The target is a DUF2513 domain-containing protein from Orrella dioscoreae: MQREFDLVVTILGGLRDAPAAWLSTAEVVAAVQHPGADAISEERVLHHLHIMEDAGLVTRMDAVVDTRWRLTWTGYDTLDGDEDDDADV

The starting binder is a nanobody (VHH) of 119 residues: QVQLVESGGGLVQAGGSLRLSCAASGSTDGVLKEGWYRQAPGKQRELVATIFVTGKLRYADSVKGRFTISRDNAKNTVYLQMNSLKPEDTAVYYCRHVFWEDHRVVTYWGQGTQVTVSS

Backbone model:
């Protein structure tokens, strides 16, 4: 079973590697599935997306038809970052 | 709570080698990235090397090919192997760890260890 932390890392990677700047919740769910691994439910993914939003790693936009997600700068920096991280101040 | 303890600094001749260690104690929900920064007198603190949760490594251009970051998971320790040292590598070296802790991204810094490279 994938642990809470492993799913956080997987969501970060899925959003970073996606071809689009913004993904719907369903697109995030699809991006985090791996062949040969147990399916990860939309409920679990959405739960972690909200936790990660509260932590400042992702942000959302509520559009007319769906909610869309992307990494913040902190989210990108956390996974494999650039050099602009606030800890350097 | 996590504590970071650095060791391995000191005085060395140009062309020499040192290995810095950063031992982490305590518990977190996961490690996002671990790395080394340095600050020379009168200069901005700069990134030296980072190892990310993905296993990806990043180095400052000024140290590529000379420095190697690595991790010993059994000891919960991150190393910086510094070879072919130059006087311009003289600085206080800080380890920095970024953790997933209590649903937050939390950063810890070590106290710093002095590296002095004489010509």

The site combines a hydrophobic, largely helical patch (target Phe5, Val8, Val9, Ile51, Ala55, Leu57, Thr78 and Leu79) with an acidic stretch that includes Asp77, Asp80 and Asp85. Binder Leu32 (CDR1), Val53 (CDR2) and Trp100 (CDR3) surround target Phe5, while binder Lys33 forms salt bridges with target Asp77 and Asp85. Numbering is sequential along each chain and follows no antibody scheme.

All structures and binding effects described here are computed, not measured. Each mutant is compared with the parent sequence, the best design up to that point.

## Mutant 1: Val31Ile, Thr54Arg

With Val31Ile in CDR1 and Thr54Arg in CDR2, the modelled interface improves. Residue 31 only grazes target Phe5 in either form. Arg54 keeps the threonine's contact with target Leu79 and adds salt bridges to Asp17 and Asp80. A long, positive side chain suits these carboxylates, although this mutant alone cannot apportion the credit. Both changes are carried forward.

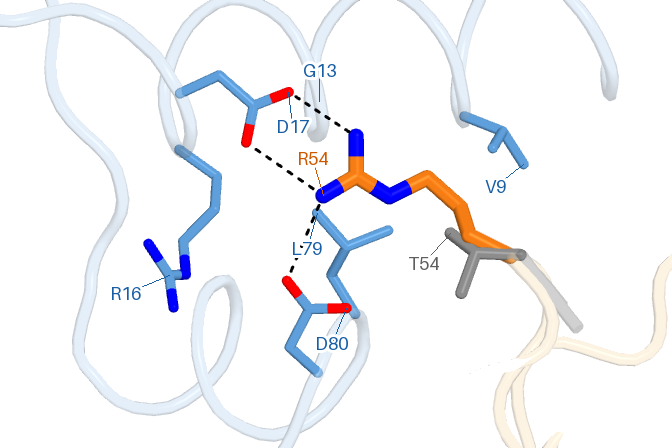
Thr54Arg near target Asp17, Leu79 and Asp80, with the old side chain gray, the new one orange and target residues blue. Here and below, any dashes link polar atoms that lie close in one sampled model; the description keeps to bonds found in a majority of the models.

## Mutant 2: Gly30Ser, Thr107Asp

Gly30Ser in CDR1 and Thr107Asp in CDR3 are together expected to enhance affinity. Serine rests against target Phe5, which glycine hardly reaches. Thr107 brushes target Asp88, whereas Asp107 has no stable partner, and binder Arg58 loses a hydrogen bond to the backbone of target Asp82. Either change could be responsible, and both enter the parent sequence.

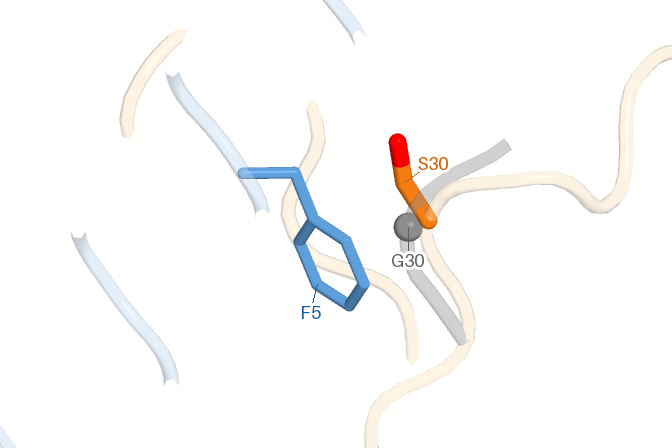
Gly30Ser beside target Phe5.

## Mutant 3: Phe52Ile, His103Arg

Combining Phe52Ile in CDR2 with His103Arg in CDR3 makes the nanobody far less likely to bind, by the model. In the parent sequence, Phe52 lies across target Thr78, Leu79 and Asp80, and His103 meets target Ile51. The mutant cannot be placed reliably, so the lost aromatic surface and a charge beside a hydrophobic residue are only possible causes.

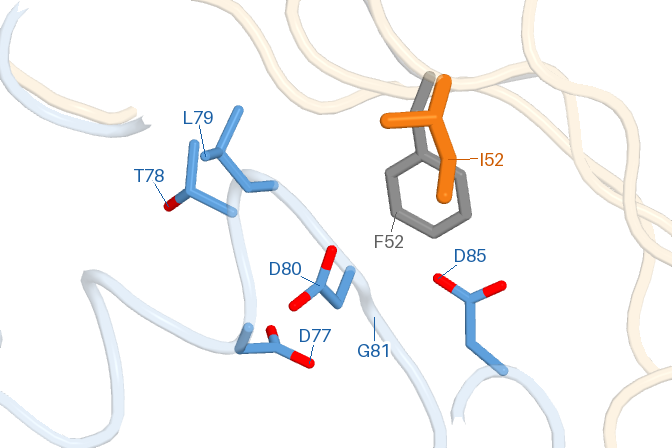
Phe52Ile with target Thr78, Leu79 and Asp80.

## Mutant 4: Phe52Tyr

Phe52Tyr leaves predicted affinity about the same. The ring still covers target Leu79 and Asp80, exchanging Thr78 for Gly81. The added hydroxyl appears tolerated but brings no benefit, so Phe52 stays.

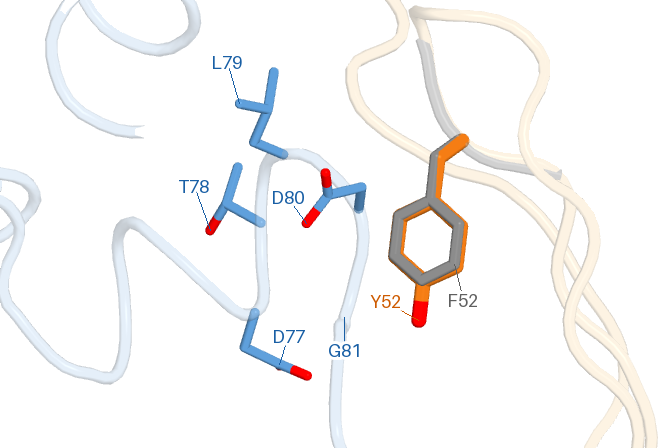
Phe52Tyr alongside target Asp77 to Gly81.

## Mutant 5: Ser30Arg, Val53Ile

When Ser30Arg accompanies Val53Ile, the modelled interface deteriorates. Residue 30 still touches target Phe5, and residue 53 still meets target Phe5 and Val9. Both side chains grow without gaining partners, and the contacts do not explain the decline.

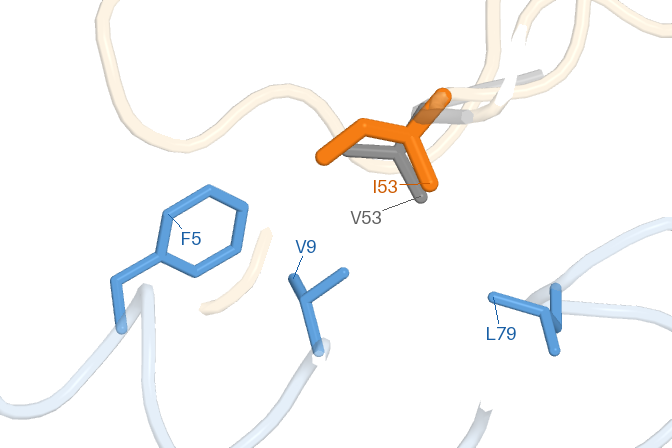
Val53Ile with target Phe5, Val9 and Leu79.

## Mutant 6: Asp29Leu, Leu32Ile

The CDR1 pair Asp29Leu and Leu32Ile is expected to reduce affinity sharply. Residue 29 loses its faint contact with target Phe5, while Ile32 retains target Phe5 and Thr78. Elsewhere, binder Lys33 parts from target Thr78, and binder Trp100 from target Met52. Branching close to the backbone may disturb the loop, but removing the aspartate could matter as much.

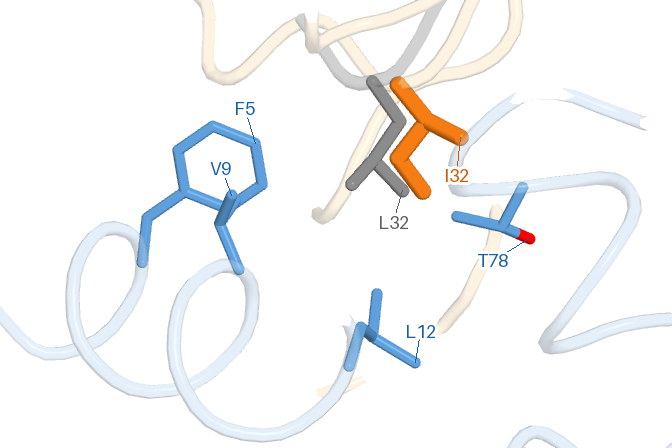
Leu32Ile among target Phe5, Val9, Leu12 and Thr78.

## Mutant 7: Ile31Leu, Val53Ile

A nanobody bearing Ile31Leu and Val53Ile is less likely to bind, by the model. Both positions keep their contacts, but binder Lys56 now lies near target Arg16, where the positive charges may repel. Val53Ile also occurs in mutant 5, which casts suspicion on it without isolating its effect.

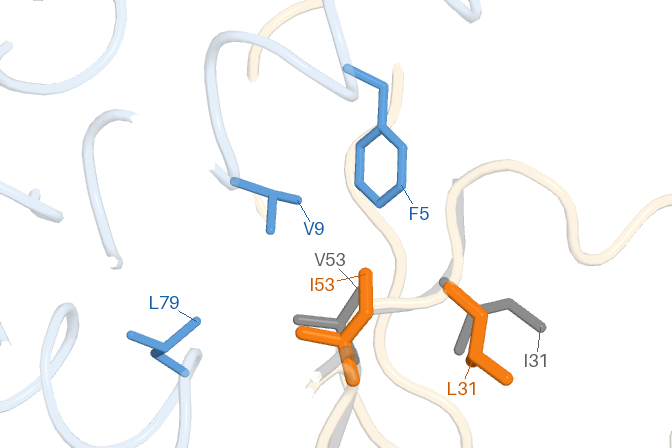
Val53Ile and Ile31Leu with target Phe5, Val9 and Leu79.

## Mutant 8: Ile31Gly, Arg58Lys

Ile31Gly with the CDR2 change Arg58Lys is expected to reduce affinity. Residue 31 remains marginal to target Phe5. Lys58 skims target Asp82, Asp84 and Asp86, whereas arginine has no lasting contact. Binder Lys33 loses its hydrogen bond to the target Asp77 backbone and its packing against Thr78, perhaps because glycine loosens CDR1.

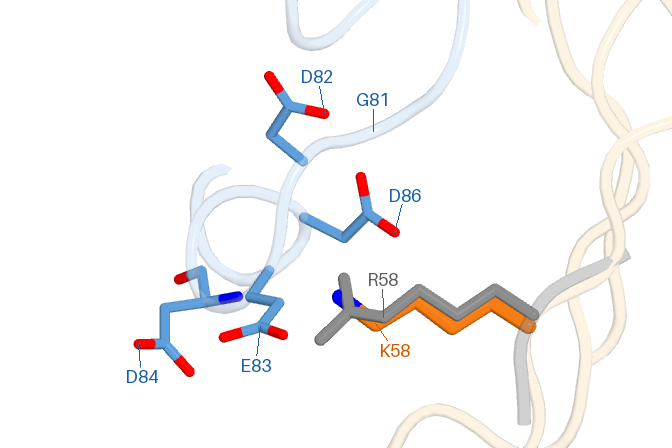
Arg58Lys near target Asp82, Asp84 and Asp86.

## Mutant 9: Ser30Phe, Arg104Lys

With Ser30Phe and the CDR3 change Arg104Lys, the modelled interface deteriorates. Phe30 reaches target Met1 and Gln2 in addition to Phe5, while residue 104 stays at the fringe of target Ala55. Binder Trp100 loses contact with target Met52. Extra packing at the chain terminus, often a mobile region, may be worth little.

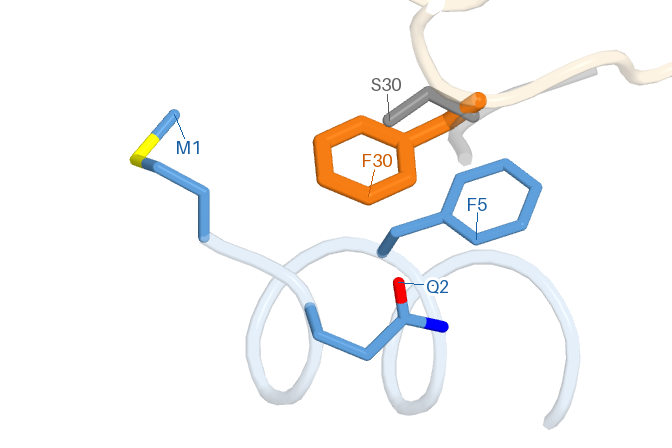
Ser30Phe with target Met1, Gln2 and Phe5.

## Mutant 10: Arg54Trp, Trp100Asp

Arg54Trp plus Trp100Asp makes binding far less likely, by the model, and no dependable arrangement of the complex emerges. Tryptophan cannot reproduce the salt bridges from Arg54 to target Asp17 and Asp80. Aspartate is a poor chemical substitute for a ring that spans target Phe5, Val8, Ile51, Met52, Ala55 and Leu57. Either loss might suffice.

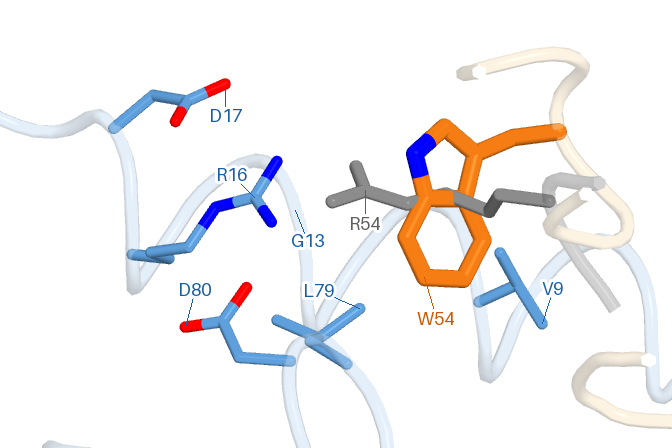
Arg54Trp with target Asp17, Leu79 and Asp80.

## Mutant 11: Ser30Phe

On its own, Ser30Phe is expected to reduce affinity. The ring again adds target Met1 and Gln2 to the Phe5 contact, so the decline in mutant 9 need not involve Arg104Lys. Together with the arginine in mutant 5, this suggests that bulk is unwelcome at position 30.

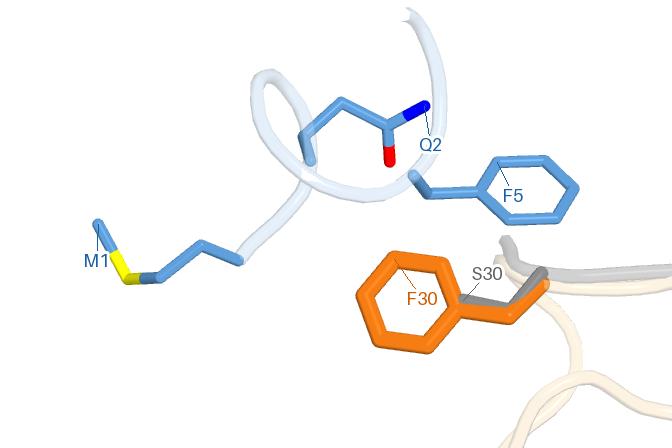
Ser30Phe beside target Met1, Gln2 and Phe5.

## Mutant 12: Arg54Thr

After the reversion Arg54Thr, the modelled interface deteriorates greatly. Threonine still touches target Leu79, but the salt bridges to Asp17 and Asp80 disappear. This isolates the value of Arg54 and points to charge pairing as the main gain in mutant 1.

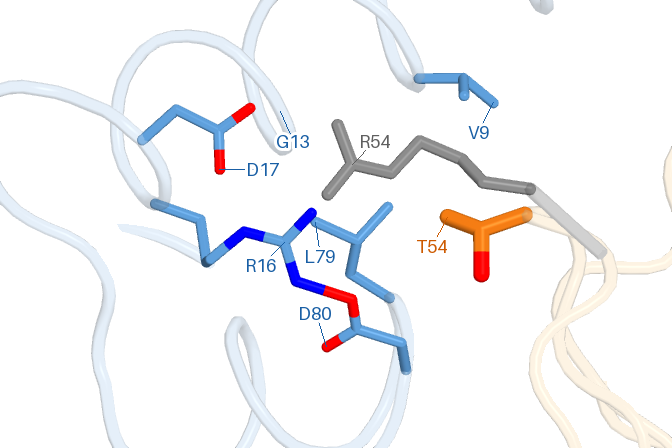
Arg54Thr near target Asp17, Leu79 and Asp80.

## Mutant 13: His103Ile

The His103Ile mutant is less likely to bind, by the model. Both side chains lean on target Ile51, so that contact offers no explanation. Histidine's flat shape or its capacity for hydrogen bonding may matter more than hydrophobicity here.

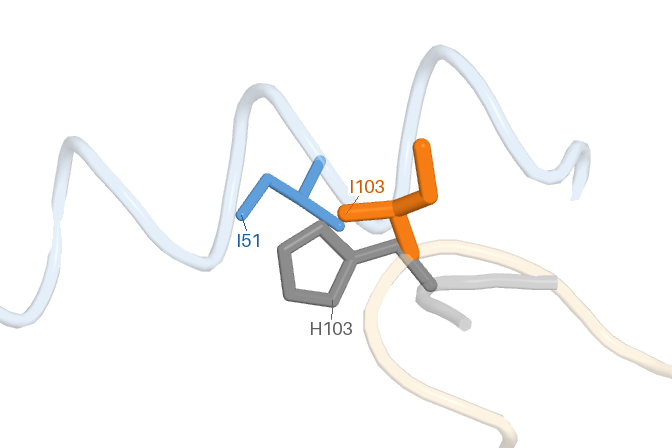
His103Ile next to target Ile51.

## Mutant 14: Leu32Phe

Leu32Phe is expected to enhance affinity. Phenylalanine keeps leucine's contacts with target Phe5 and Thr78 and extends to Val8, Val9 and Leu12 along the helix. The larger ring probably fills this hydrophobic surface better, outweighing the lost contacts of binder Lys33 with target Thr78 and binder Trp100 with target Met52. The change joins the parent sequence.

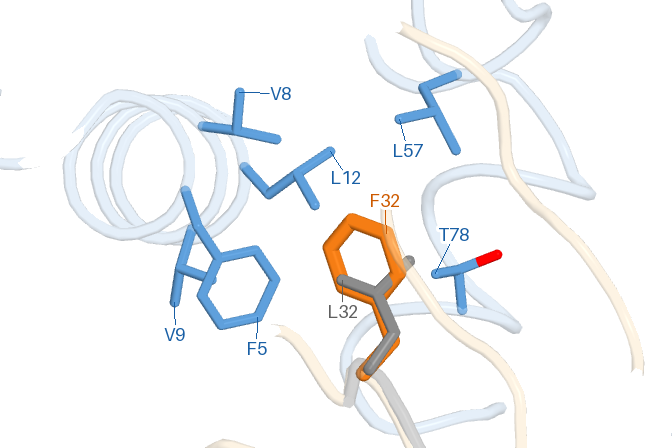
Leu32Phe among target Phe5, Val8, Val9, Leu12 and Thr78.

## Mutant 15: Arg58Lys

Arg58Lys alone has no appreciable effect on predicted binding. In the current parent sequence, Arg58 hydrogen-bonds to the backbone of target Asp82 and Glu83 and rests against Glu83. Lysine keeps only the bond to Asp82, suggesting that the Glu83 contacts add little. Arg58 is retained.

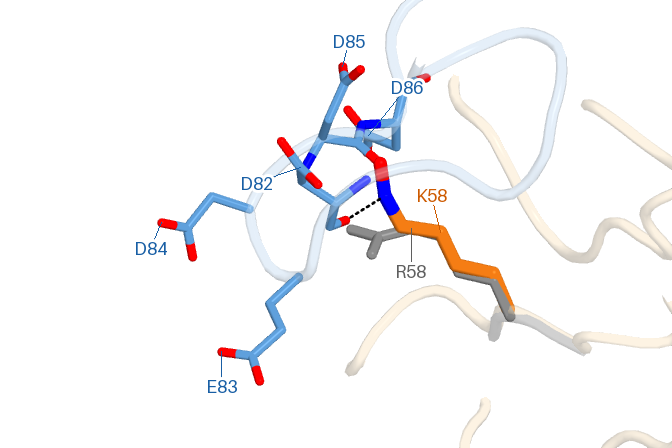
Arg58Lys alongside target Asp82 to Asp86.

## Mutant 16: Phe52Met, Val105Asp

With Phe52Met and the CDR3 change Val105Asp, the modelled interface deteriorates severely, leaving the binder's position uncertain. In the parent sequence, Phe52 covers target Leu79 to Gly81, and Val105 sits against target Leu57. A carboxylate facing leucine on an acidic target is plausibly costly, but its effect cannot be separated from the loss of the ring.

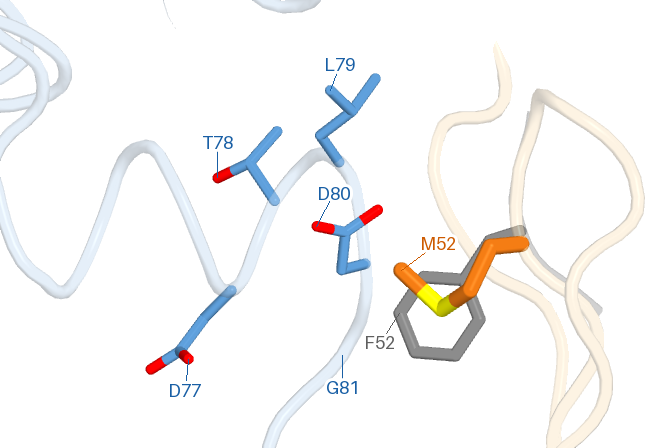
Phe52Met with target Leu79, Asp80 and Gly81.

## Mutant 17: Ser30Gly

The reversion Ser30Gly leaves the nanobody about as likely to bind, by the model. Contact with target Phe5 fades, while binder Arg54 picks up target Val9. Serine therefore seems dispensable in this background, and the gain in mutant 2 may owe something to Thr107Asp. The parent sequence is kept.

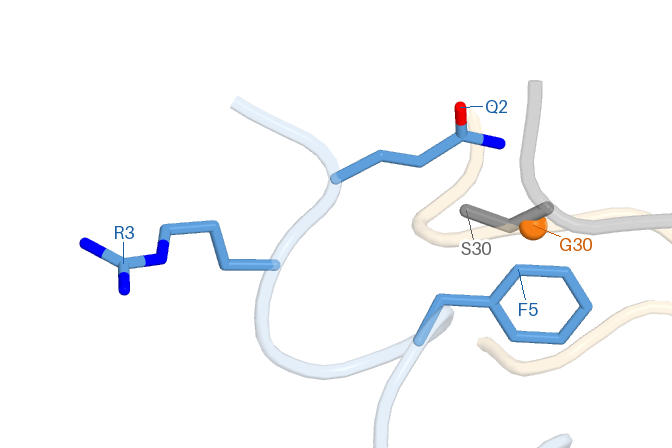
Ser30Gly near target Gln2, Arg3 and Phe5.

## The resulting design

The best design overall is mutant 14: QVQLVESGGGLVQAGGSLRLSCAASGSTDSIFKEGWYRQAPGKQRELVATIFVRGKLRYADSVKGRFTISRDNAKNTVYLQMNSLKPEDTAVYYCRHVFWEDHRVVDYWGQGTQVTVSS

It carries Gly30Ser, Val31Ile, Leu32Phe, Thr54Arg and Thr107Asp. By the model, it is far more likely to bind than the starting nanobody, although its interface is predicted with only moderate confidence.

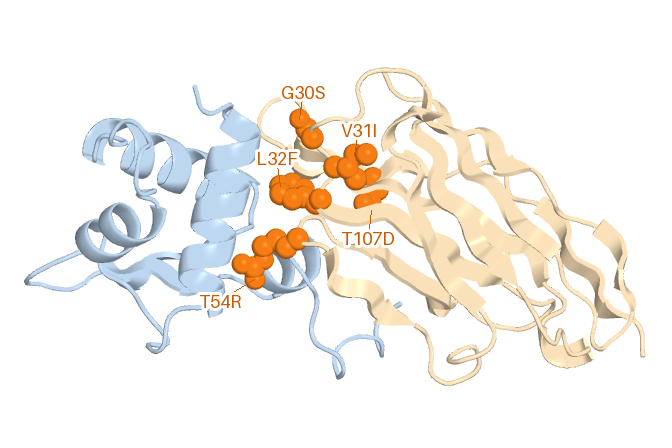
The final complex, with the target pale blue, the binder pale orange and side chains that differ from the start as orange spheres.

The predictions favor a binder that covers the hydrophobic patch and offers positive charge to the acidic residues beside it. The clearest support is for phenylalanine at binder position 32, against the target helix from Phe5 to Leu12, and arginine at 54, bridging target Asp17 and Asp80. In the final model, binder Trp100, Val53 and Val105 extend the hydrophobic cover. Binder Lys33 pairs with target Asp77, binder Asp29 pairs with target Arg3, and binder Trp100 and His103 hydrogen-bond to target Glu4.

The predictions also favor histidine over isoleucine at binder position 103, and accept serine or glycine at 30, phenylalanine or tyrosine at 52, and arginine or lysine at 58. They argue against bulk at 30 and against returning to threonine at 54. On the weaker evidence of paired changes, they also disfavor isoleucine at 32 or 53, a nonaromatic residue at 52, and aspartate at 100 or 105.